# Design review: a minibinder for a WYL domain-containing protein

The target was a WYL domain-containing protein from the Bacteroidota/Chlorobiota group.

Target sequence: MSLAAFPFIVNPLARKAHKKRAPVNSANNLNSSSLAHFYEALSKGERLTQQEVAEWLGVSARQVRRLASSLREEGVPLQESFEDRRRVYYLEPGDRHADTVSLDLPERELLALTVATRAAGPTLSPTPLSEPLTSASASLEGALRGKVFSFIPAFETERWHFSRATSVDLDPEMFWALKQAIADRHPVRIDYYSAYRDAWSRDRKIDPLLFAVRRGAWLCVAYCHKRRKVLDFNLVDIEDVTIVSDEHFEPPSNFDRDTYFEGRFGALTGDSAHAVRFRVSEDMKRYFRRKVYHPTQQIEPAGSGIDVTFRVRGLEEIASFVLSWGTGVEVLEPEALRKRIADEVQALAEQYQ

Starting binder: MSKSEVLIVQIGGVEVEIINEHPDVYIEATPTELPGGRVRVDLIVESEEGKEERFTTILDANDPNAGKMLKTLIRLLIRTVRQ

This is the structural model for those sequences.
Amino acid sequence: MSLAAFPFIVNPLARKAHKKRAPVNSANNLNSSSLAHFYEALSKGERLTQQEVAEWLGVSARQVRRLASSLREEGVPLQESFEDRRRVYYLEPGDRHADTVSLDLPERELLALTVATRAAGPTLSPTPLSEPLTSASASLEGALRGKVFSFIPAFETERWHFSRATSVDLDPEMFWALKQAIADRHPVRIDYYSAYRDAWSRDRKIDPLLFAVRRGAWLCVAYCHKRRKVLDFNLVDIEDVTIVSDEHFEPPSNFDRDTYFEGRFGALTGDSAHAVRFRVSEDMKRYFRRKVYHPTQQIEPAGSGIDVTFRVRGLEEIASFVLSWGTGVEVLEPEALRKRIADEVQALAEQYQ
Amino acid sequence: MSKSEVLIVQIGGVEVEIINEHPDVYIEATPTELPGGRVRVDLIVESEEGKEERFTTILDANDPNAGKMLKTLIRLLIRTVRQ
């Protein structure tokens, strides 16, 4: 981050790290930006003592009072208070430019947030939140570069790698419309592409309940009036969102956000858990052991390989998971899943003839 | 009615109208979009006598007070060059 983008005298938040300016020691030594700097700091939420302003701007205490008077003459609603026998200047919250928050964070927390904002890039990159995230990341990196830490000598971006986004960008207008409709509990009408049906469903009325991010996809969980149940709508497949602003909905009484996704392997249906058992070959078992793919995963040795059991609701997503391992994974149970895999393998063999 | 100059400054999707009631003062405001919905505004205010003030600030385009802050900064700069 360039020092030119951060004026030396305008950063009261970094007071201990504040670079000392050559003082302005006389009333005839005009700092022609002093009035604007004073107002800018106040407008951004600073509370400044007379002494702090004097030291910061290189002016006398009398000159600070003249600056305060000049602000009032220009209609600035400048407030004064006495705190610990010191005069403090400020603006009321409603008279300030931005409702920003200043945080005092230990160096380990700054590092963690910097890493987290970089790591979140792929998740947020398709949304309008991508740009604010980038700005926040740059600010955090700048804060780390401006400090000398005994534990973290300097943040060096070349020593960290974060994969870039590979998703399709979402329509910002659609994203914000859905967010607003969730907050205000308005139904929306959407055009939705069903990849399952390979067809558009036009003018579909839904009651949007929440956003979810699962397996790298942004979903809107919504009650669908056509299907009369709560469904997942992939945001990349939503077009033409229209808010129904003259209606208001209540969430379905049987909807529980905390349990809605429980027991799923992917996006699944089915009311009961199935025990799925499969064998992982010797050459794939080390790769398989690198992750826990489901909270119910249990692994047992089986010859030179391993046997793995999941308890999942619905079998469609587990079939895709199994196929992704090729010949390294063989379904042992249930027979219905084994048959489904066998049929798919046969179709694939014919396709590659 | 005295001669007034109207300056339009684009802050994100909003136009901020600045009325310069001082014909002896030149005002230039140059917005540059930044990430995160922020806008850097570079201000130049100059009197006919050649006294000049330059000031740079960063505004949040989504803050309803951004226009008010910009207008106030400009008034303060005008005051400074006019003494």

All structures and binding effects reported here were computed, not measured.

## Round 1

Bottom line on histidine 22 to asparagine with isoleucine 58 to threonine: predicted binding was essentially unaffected, and the starting design remained the current lead. Binder loop position 22 made no steady contact either way. Strand position 58 kept its hydrogen bond to target Lys44, a backbone interaction that threonine could supply equally well.

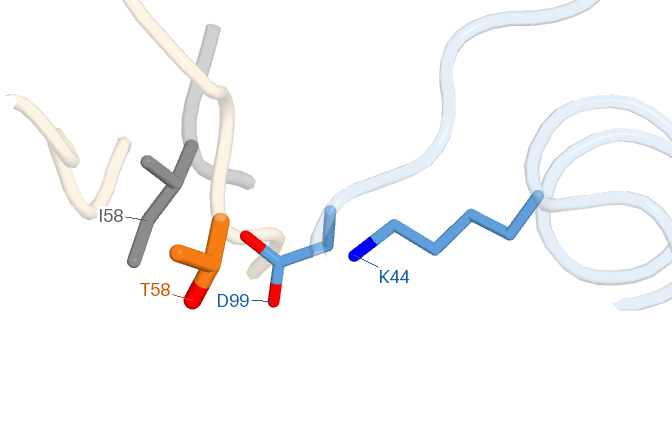
Isoleucine 58 to threonine near target Lys44 and Asp99, with the old side chain gray, the new one orange and target residues blue. Only one of the repeated predictions is pictured each time, with dashes for its possible hydrogen bonds; the text counts only contacts that most of the models share.

## Round 2

The binder's helix was changed from methionine 69 to histidine. Predicted binding improved, making this the current lead. Met69 had packed against target Tyr39, Glu40, Ser43, Lys44 and His97. In a shifted pose, His69 retained the Tyr39 and His97 packing and hydrogen-bonded to Tyr39, while binder Asp63 gained a hydrogen bond to His97. A ring able to both pack and hydrogen-bond may have suited this partly polar patch.

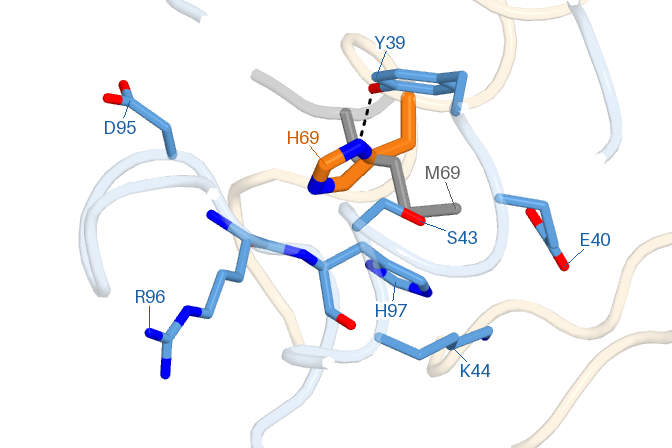
Methionine 69 to histidine among target Tyr39, Glu40, Ser43, Lys44 and His97.

## Round 3

Isoleucine 11 to leucine probably made no difference to predicted binding and was not kept. The pose shifted, but neither side chain at this position in the binder's first strand made steady contact with the target.

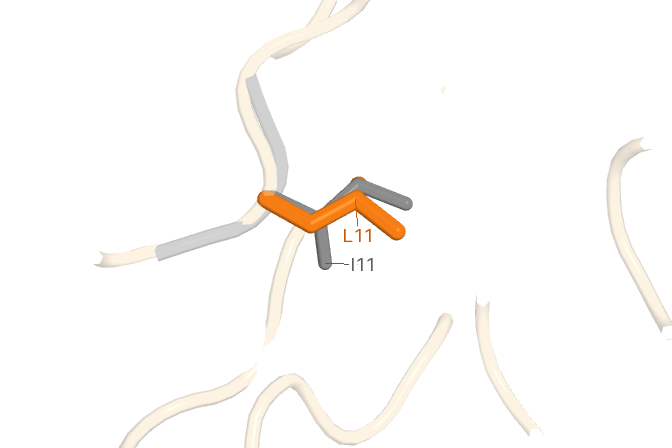
Isoleucine 11 to leucine, with no target residue close enough to draw.

## Round 4

Bottom line on tyrosine 26 to leucine with arginine 79 to leucine: poorer predicted binding, so neither was kept. Binder strand position 26 stayed off the interface. On the helix, Arg79 had hydrogen-bonded to target Ser70 and formed salt bridges with Glu73 and Glu74; leucine merely packed against Glu74. Losing the positive charge was a likely cause, although the changes were not separated.

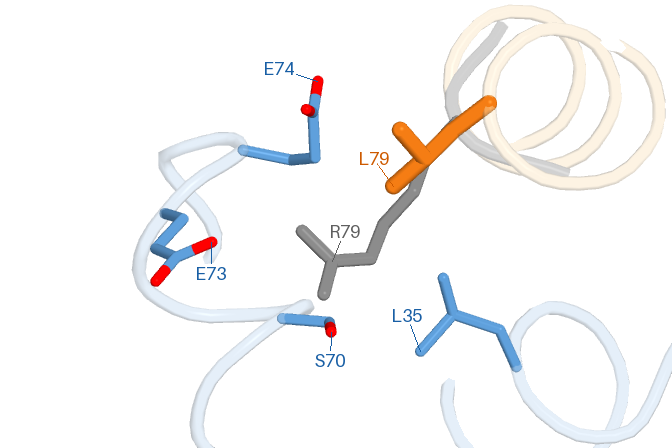
Arginine 79 to leucine near target Ser70, Glu73 and Glu74.

## Round 5

The binder's helix was changed from leucine 76 to lysine. Predicted binding fell sharply, and the change was dropped. Leu76 had nestled against target Leu35, Tyr39, Leu71 and Glu74, whereas the variant could not be placed reliably. Burying a charge in this largely hydrophobic patch was probably costly.

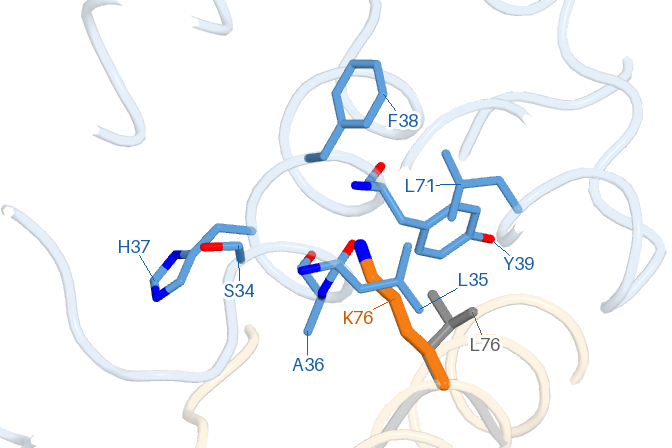
Leucine 76 to lysine on the earlier pose, near target Leu35, Tyr39 and Leu71.

## Round 6

Aspartate 63 to leucine with threonine 72 to isoleucine improved modelled binding, and the pair entered the current lead. In the binder's loop, Leu63 packed against target His97, giving up aspartate's hydrogen bonds to His97 and the Ala98 backbone. On the helix, Ile72 packed against target Tyr39, as threonine had. The pose shifted, and binder Asn65 exchanged a hydrogen bond to the target's Gly94 backbone for one to His97. More hydrophobic surface against these rings may have helped, but neither change could be credited alone.

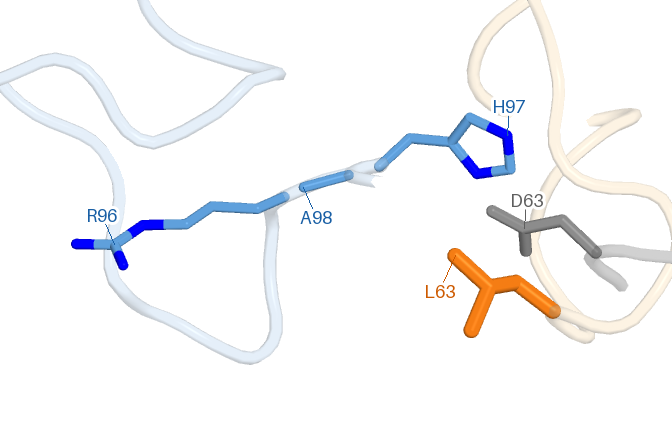
Aspartate 63 to leucine beside target Arg96, His97 and Ala98.

## Round 7

Bottom line on alanine 66 to tryptophan with arginine 79 to leucine: weaker predicted binding, and both were discarded. Despite its bulk, binder Trp66 only grazed target His97, like alanine before it. Its helix neighbor Leu79 again lacked the bonds to target Ser70, Glu73 and Glu74. New packing between the binder's first strand and the target's N-terminal segment apparently did not compensate.

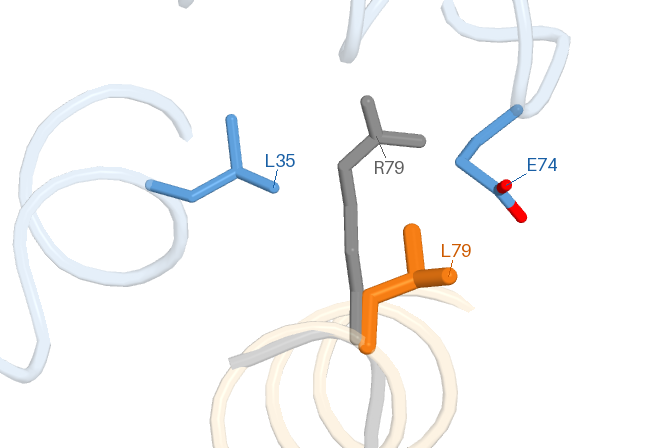
Arginine 79 to leucine near target Leu35 and Glu74, with the old binder overlaid on the new pose.

## Round 8

The binder's helix received histidine 69 to aspartate and arginine 75 to glutamate. Predicted binding declined steeply, and the current lead stood. His69 had hydrogen-bonded to target Tyr39 and the backbone of Arg96 and His97, while Arg75 had formed a salt bridge with target Glu74. No dependable pose emerged for the variant. Added negative charges near the target's acidic residues plausibly caused repulsion, though either change could have dominated.

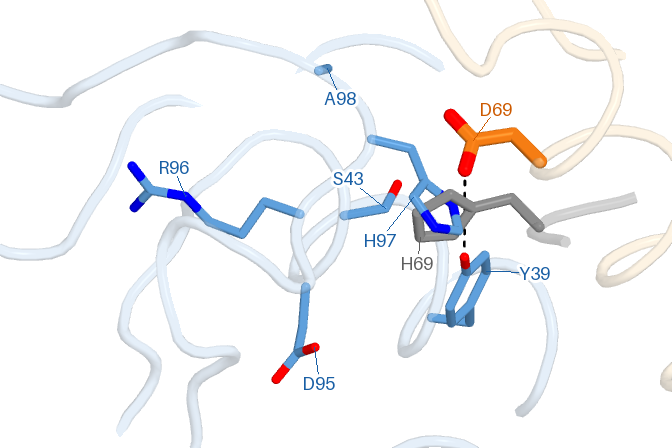
Histidine 69 to aspartate near target Tyr39, Ser43, Asp95, Arg96 and His97.

## Round 9

Aspartate 60 to glycine probably impaired binding in the model and was not kept. Binder Asp60 had hydrogen-bonded through its backbone to target His97, which Gly60 hardly reached. Binder Asn65 also lost its bond to His97. Glycine's flexibility may have loosened the loop, showing how a backbone contact could still depend on the side chain.

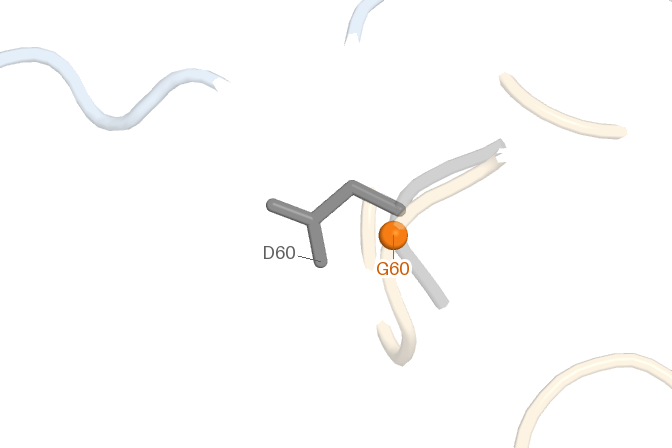
Aspartate 60 to glycine, with no target residue close enough to draw.

## Round 10

Bottom line on aspartate 60 to asparagine with leucine 73 to lysine: much poorer predicted binding, so both were dropped. Binder Asp60 had held target His97 through its backbone, and helix residue Leu73 had packed against target Ala36 and Tyr39. The variant had no credible pose. A charge against that nonpolar surface seemed the likelier problem, but was not tested alone.

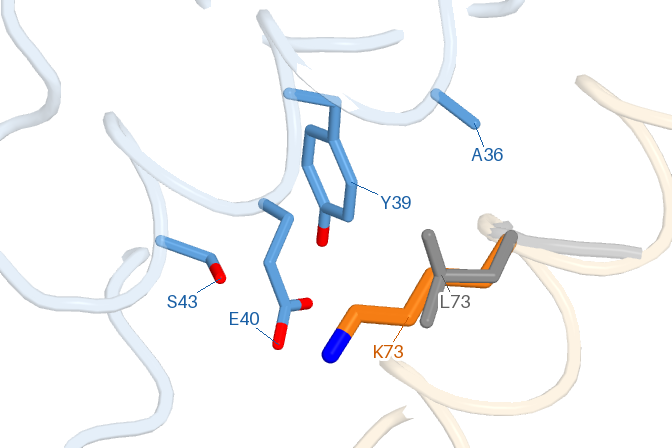
Leucine 73 to lysine on the earlier pose, near target Ala36, Tyr39, Glu40 and Ser43.

## Round 11

The binder's fifth strand was changed from phenylalanine 55 to leucine. Predicted binding declined, so phenylalanine stayed. Its ring had covered target Ala36, His37 and Glu40, while leucine reached only His37. The smaller side chain probably left this stretch of target helix poorly covered, even though binder Leu76 picked up Ala36.

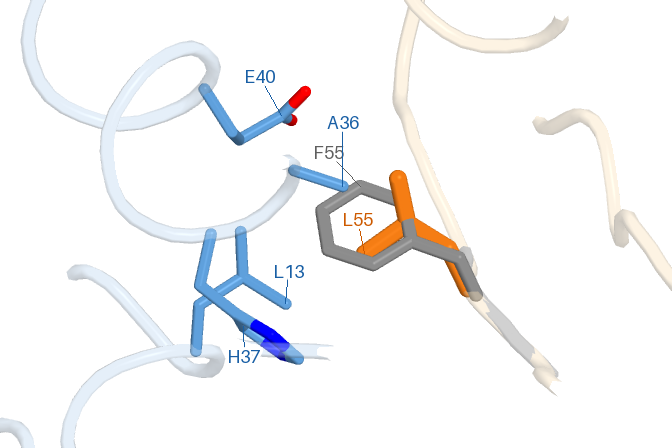
Phenylalanine 55 to leucine near target Ala36, His37 and Glu40.

## Round 12

Aspartate 60 to asparagine with leucine 63 to aspartate weakened modelled binding, leaving the current lead in place. In the binder's loop, Asn60 kept the backbone bond to target His97 and added hydrogen bonds to Thr100. Asp63 packed against His97, as leucine had, and also hydrogen-bonded to it. These gains did not explain the decline; the cost of stripping water from polar groups may have offset them.

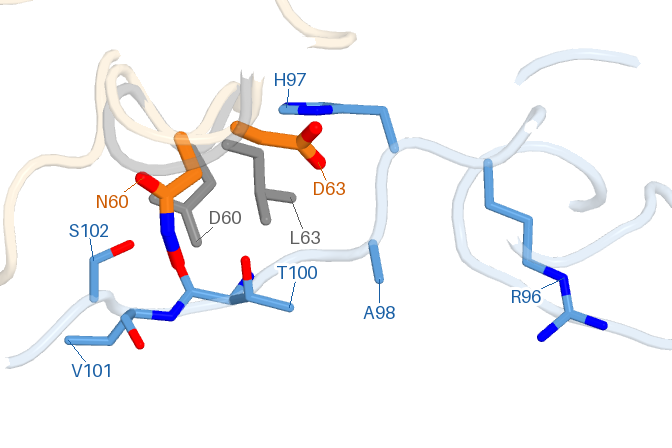
Aspartate 60 to asparagine and leucine 63 to aspartate near target Arg96, His97, Ala98 and Thr100.

## Round 13

Bottom line on leucine 76 to methionine: poorer predicted binding, and leucine was retained. On the binder's helix, Met76 kept contact with target Leu35 and Glu74 and gained Ala36, but lost Tyr39 and Leu71. Hydrophobicity alone seemed insufficient here, with branched leucine probably fitting better.

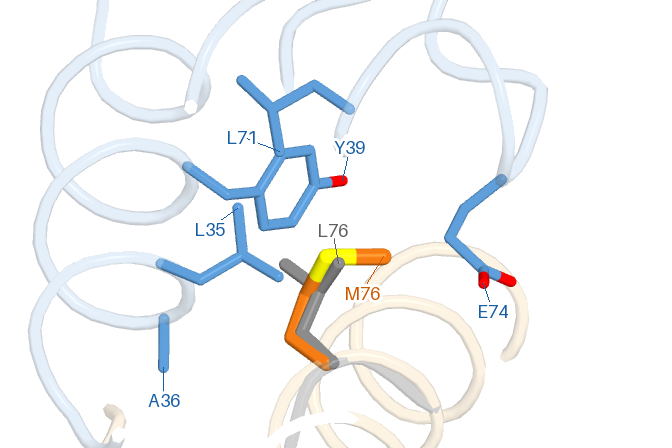
Leucine 76 to methionine among target Leu35, Ala36, Tyr39, Leu71 and Glu74.

## Round 14

The binder's helix was changed from arginine 79 to lysine. Predicted binding stayed about level, and arginine remained. Lysine lost the hydrogen bond to target Ser70 but preserved the salt bridges with Glu73 and Glu74. Together with the leucine variants, this suggested that charge mattered more than that hydrogen bond.

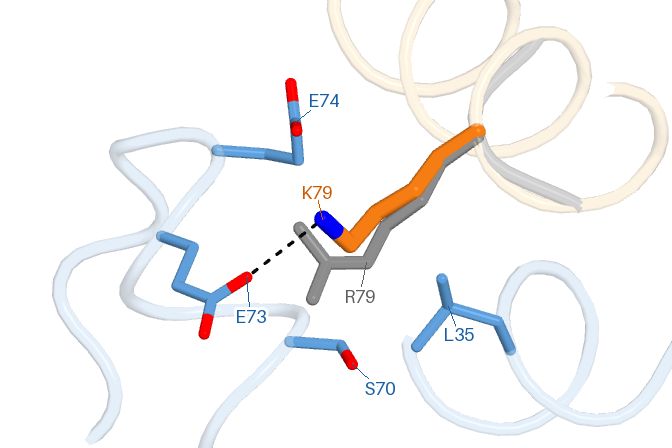
Arginine 79 to lysine near target Ser70, Glu73 and Glu74.

## Round 15

Valine 14 to leucine with threonine 80 to glutamate improved modelled binding, giving a new current lead. Binder strand position 14 made no steady contact before or after. On the helix, Thr80 had only brushed target Ser32 and Leu35, whereas Glu80 packed against Ser33 and Leu35 and hydrogen-bonded to the backbone of Leu35 and Ala36. Its carboxylate plausibly capped exposed amides at the start of that target helix, although the change was not isolated. The pose also shifted, and binder His69 lost its hydrogen bond to target Tyr39.

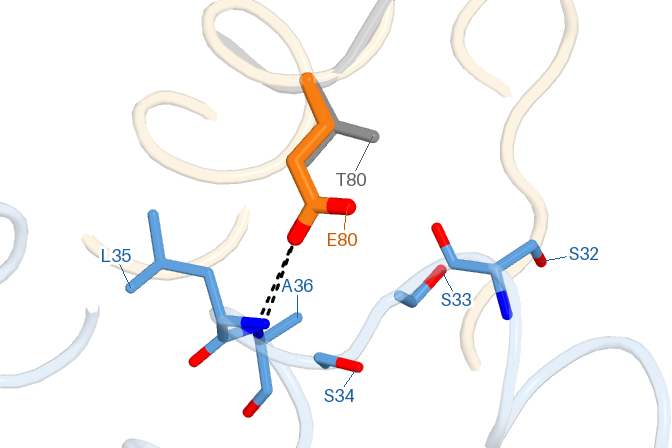
Threonine 80 to glutamate near target Ser32, Ser33, Ser34, Leu35 and Ala36.

## Round 16

Bottom line on leucine 73 to methionine: predicted binding was little affected, so leucine stayed. On the binder's helix, methionine preserved the packing against target Ala36 and Tyr39 and also reached Glu40. Either hydrophobic side chain appeared adequate.

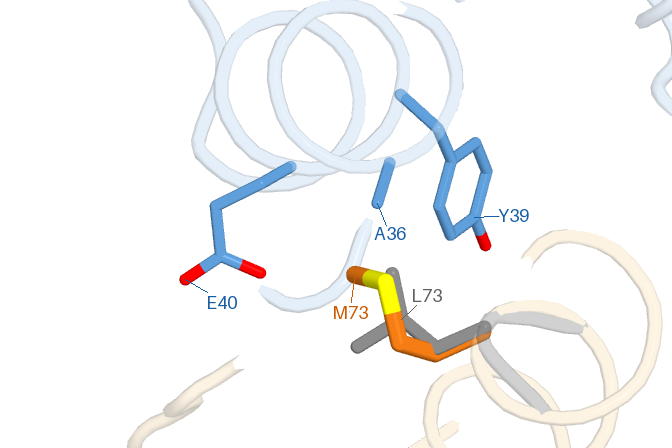
Leucine 73 to methionine near target Ala36, Tyr39 and Glu40.

## What the predictions favored

The best design came from round 15 and carried Leu14, Leu63, His69, Ile72 and Glu80. It was predicted to bind far better than the starting design, with a confidently modelled interface.

Final binder: MSKSEVLIVQIGGLEVEIINEHPDVYIEATPTELPGGRVRVDLIVESEEGKEERFTTILDANLPNAGKHLKILIRLLIREVRQ

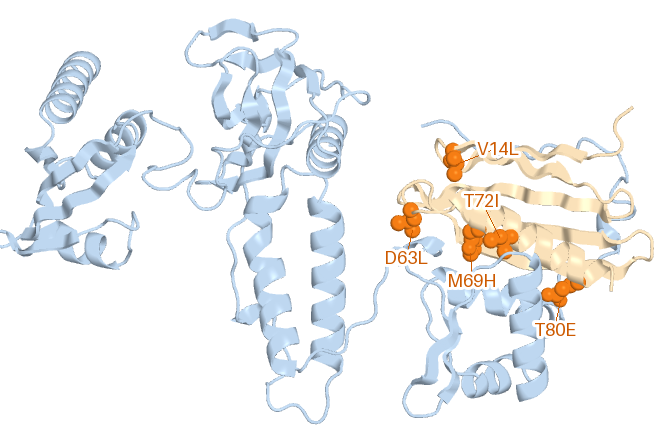
The final complex, with the target pale blue, the binder pale orange and side chains differing from the start as orange spheres.

The predictions favored a hydrophobic core over target Leu35, Ala36, Tyr39 and Leu71: leucine at binder position 76, leucine or methionine at 73, and Ile72 alongside, with aromatic Phe55 covering target Ala36, His37 and Glu40. Binder position 69 did best with histidine, which finally packed against target Tyr39 and His97 and hydrogen-bonded to Glu40 and Ser43.

Around that core, the preferred design placed positive charge against target Glu73 and Glu74, using binder Arg75 and arginine or lysine at 79. Binder Glu80 met the target backbone at Leu35 and Ala36, while Asp60 and Leu63 engaged target His97. Support for Leu63, Ile72, Arg75 and Glu80 came only from paired changes.

Single changes argued against lysine or methionine at binder position 76, leucine at 55 and glycine at 60. Paired changes also cautioned against lysine at 73, acidic residues at 69 and 75, and losing the charge at 79.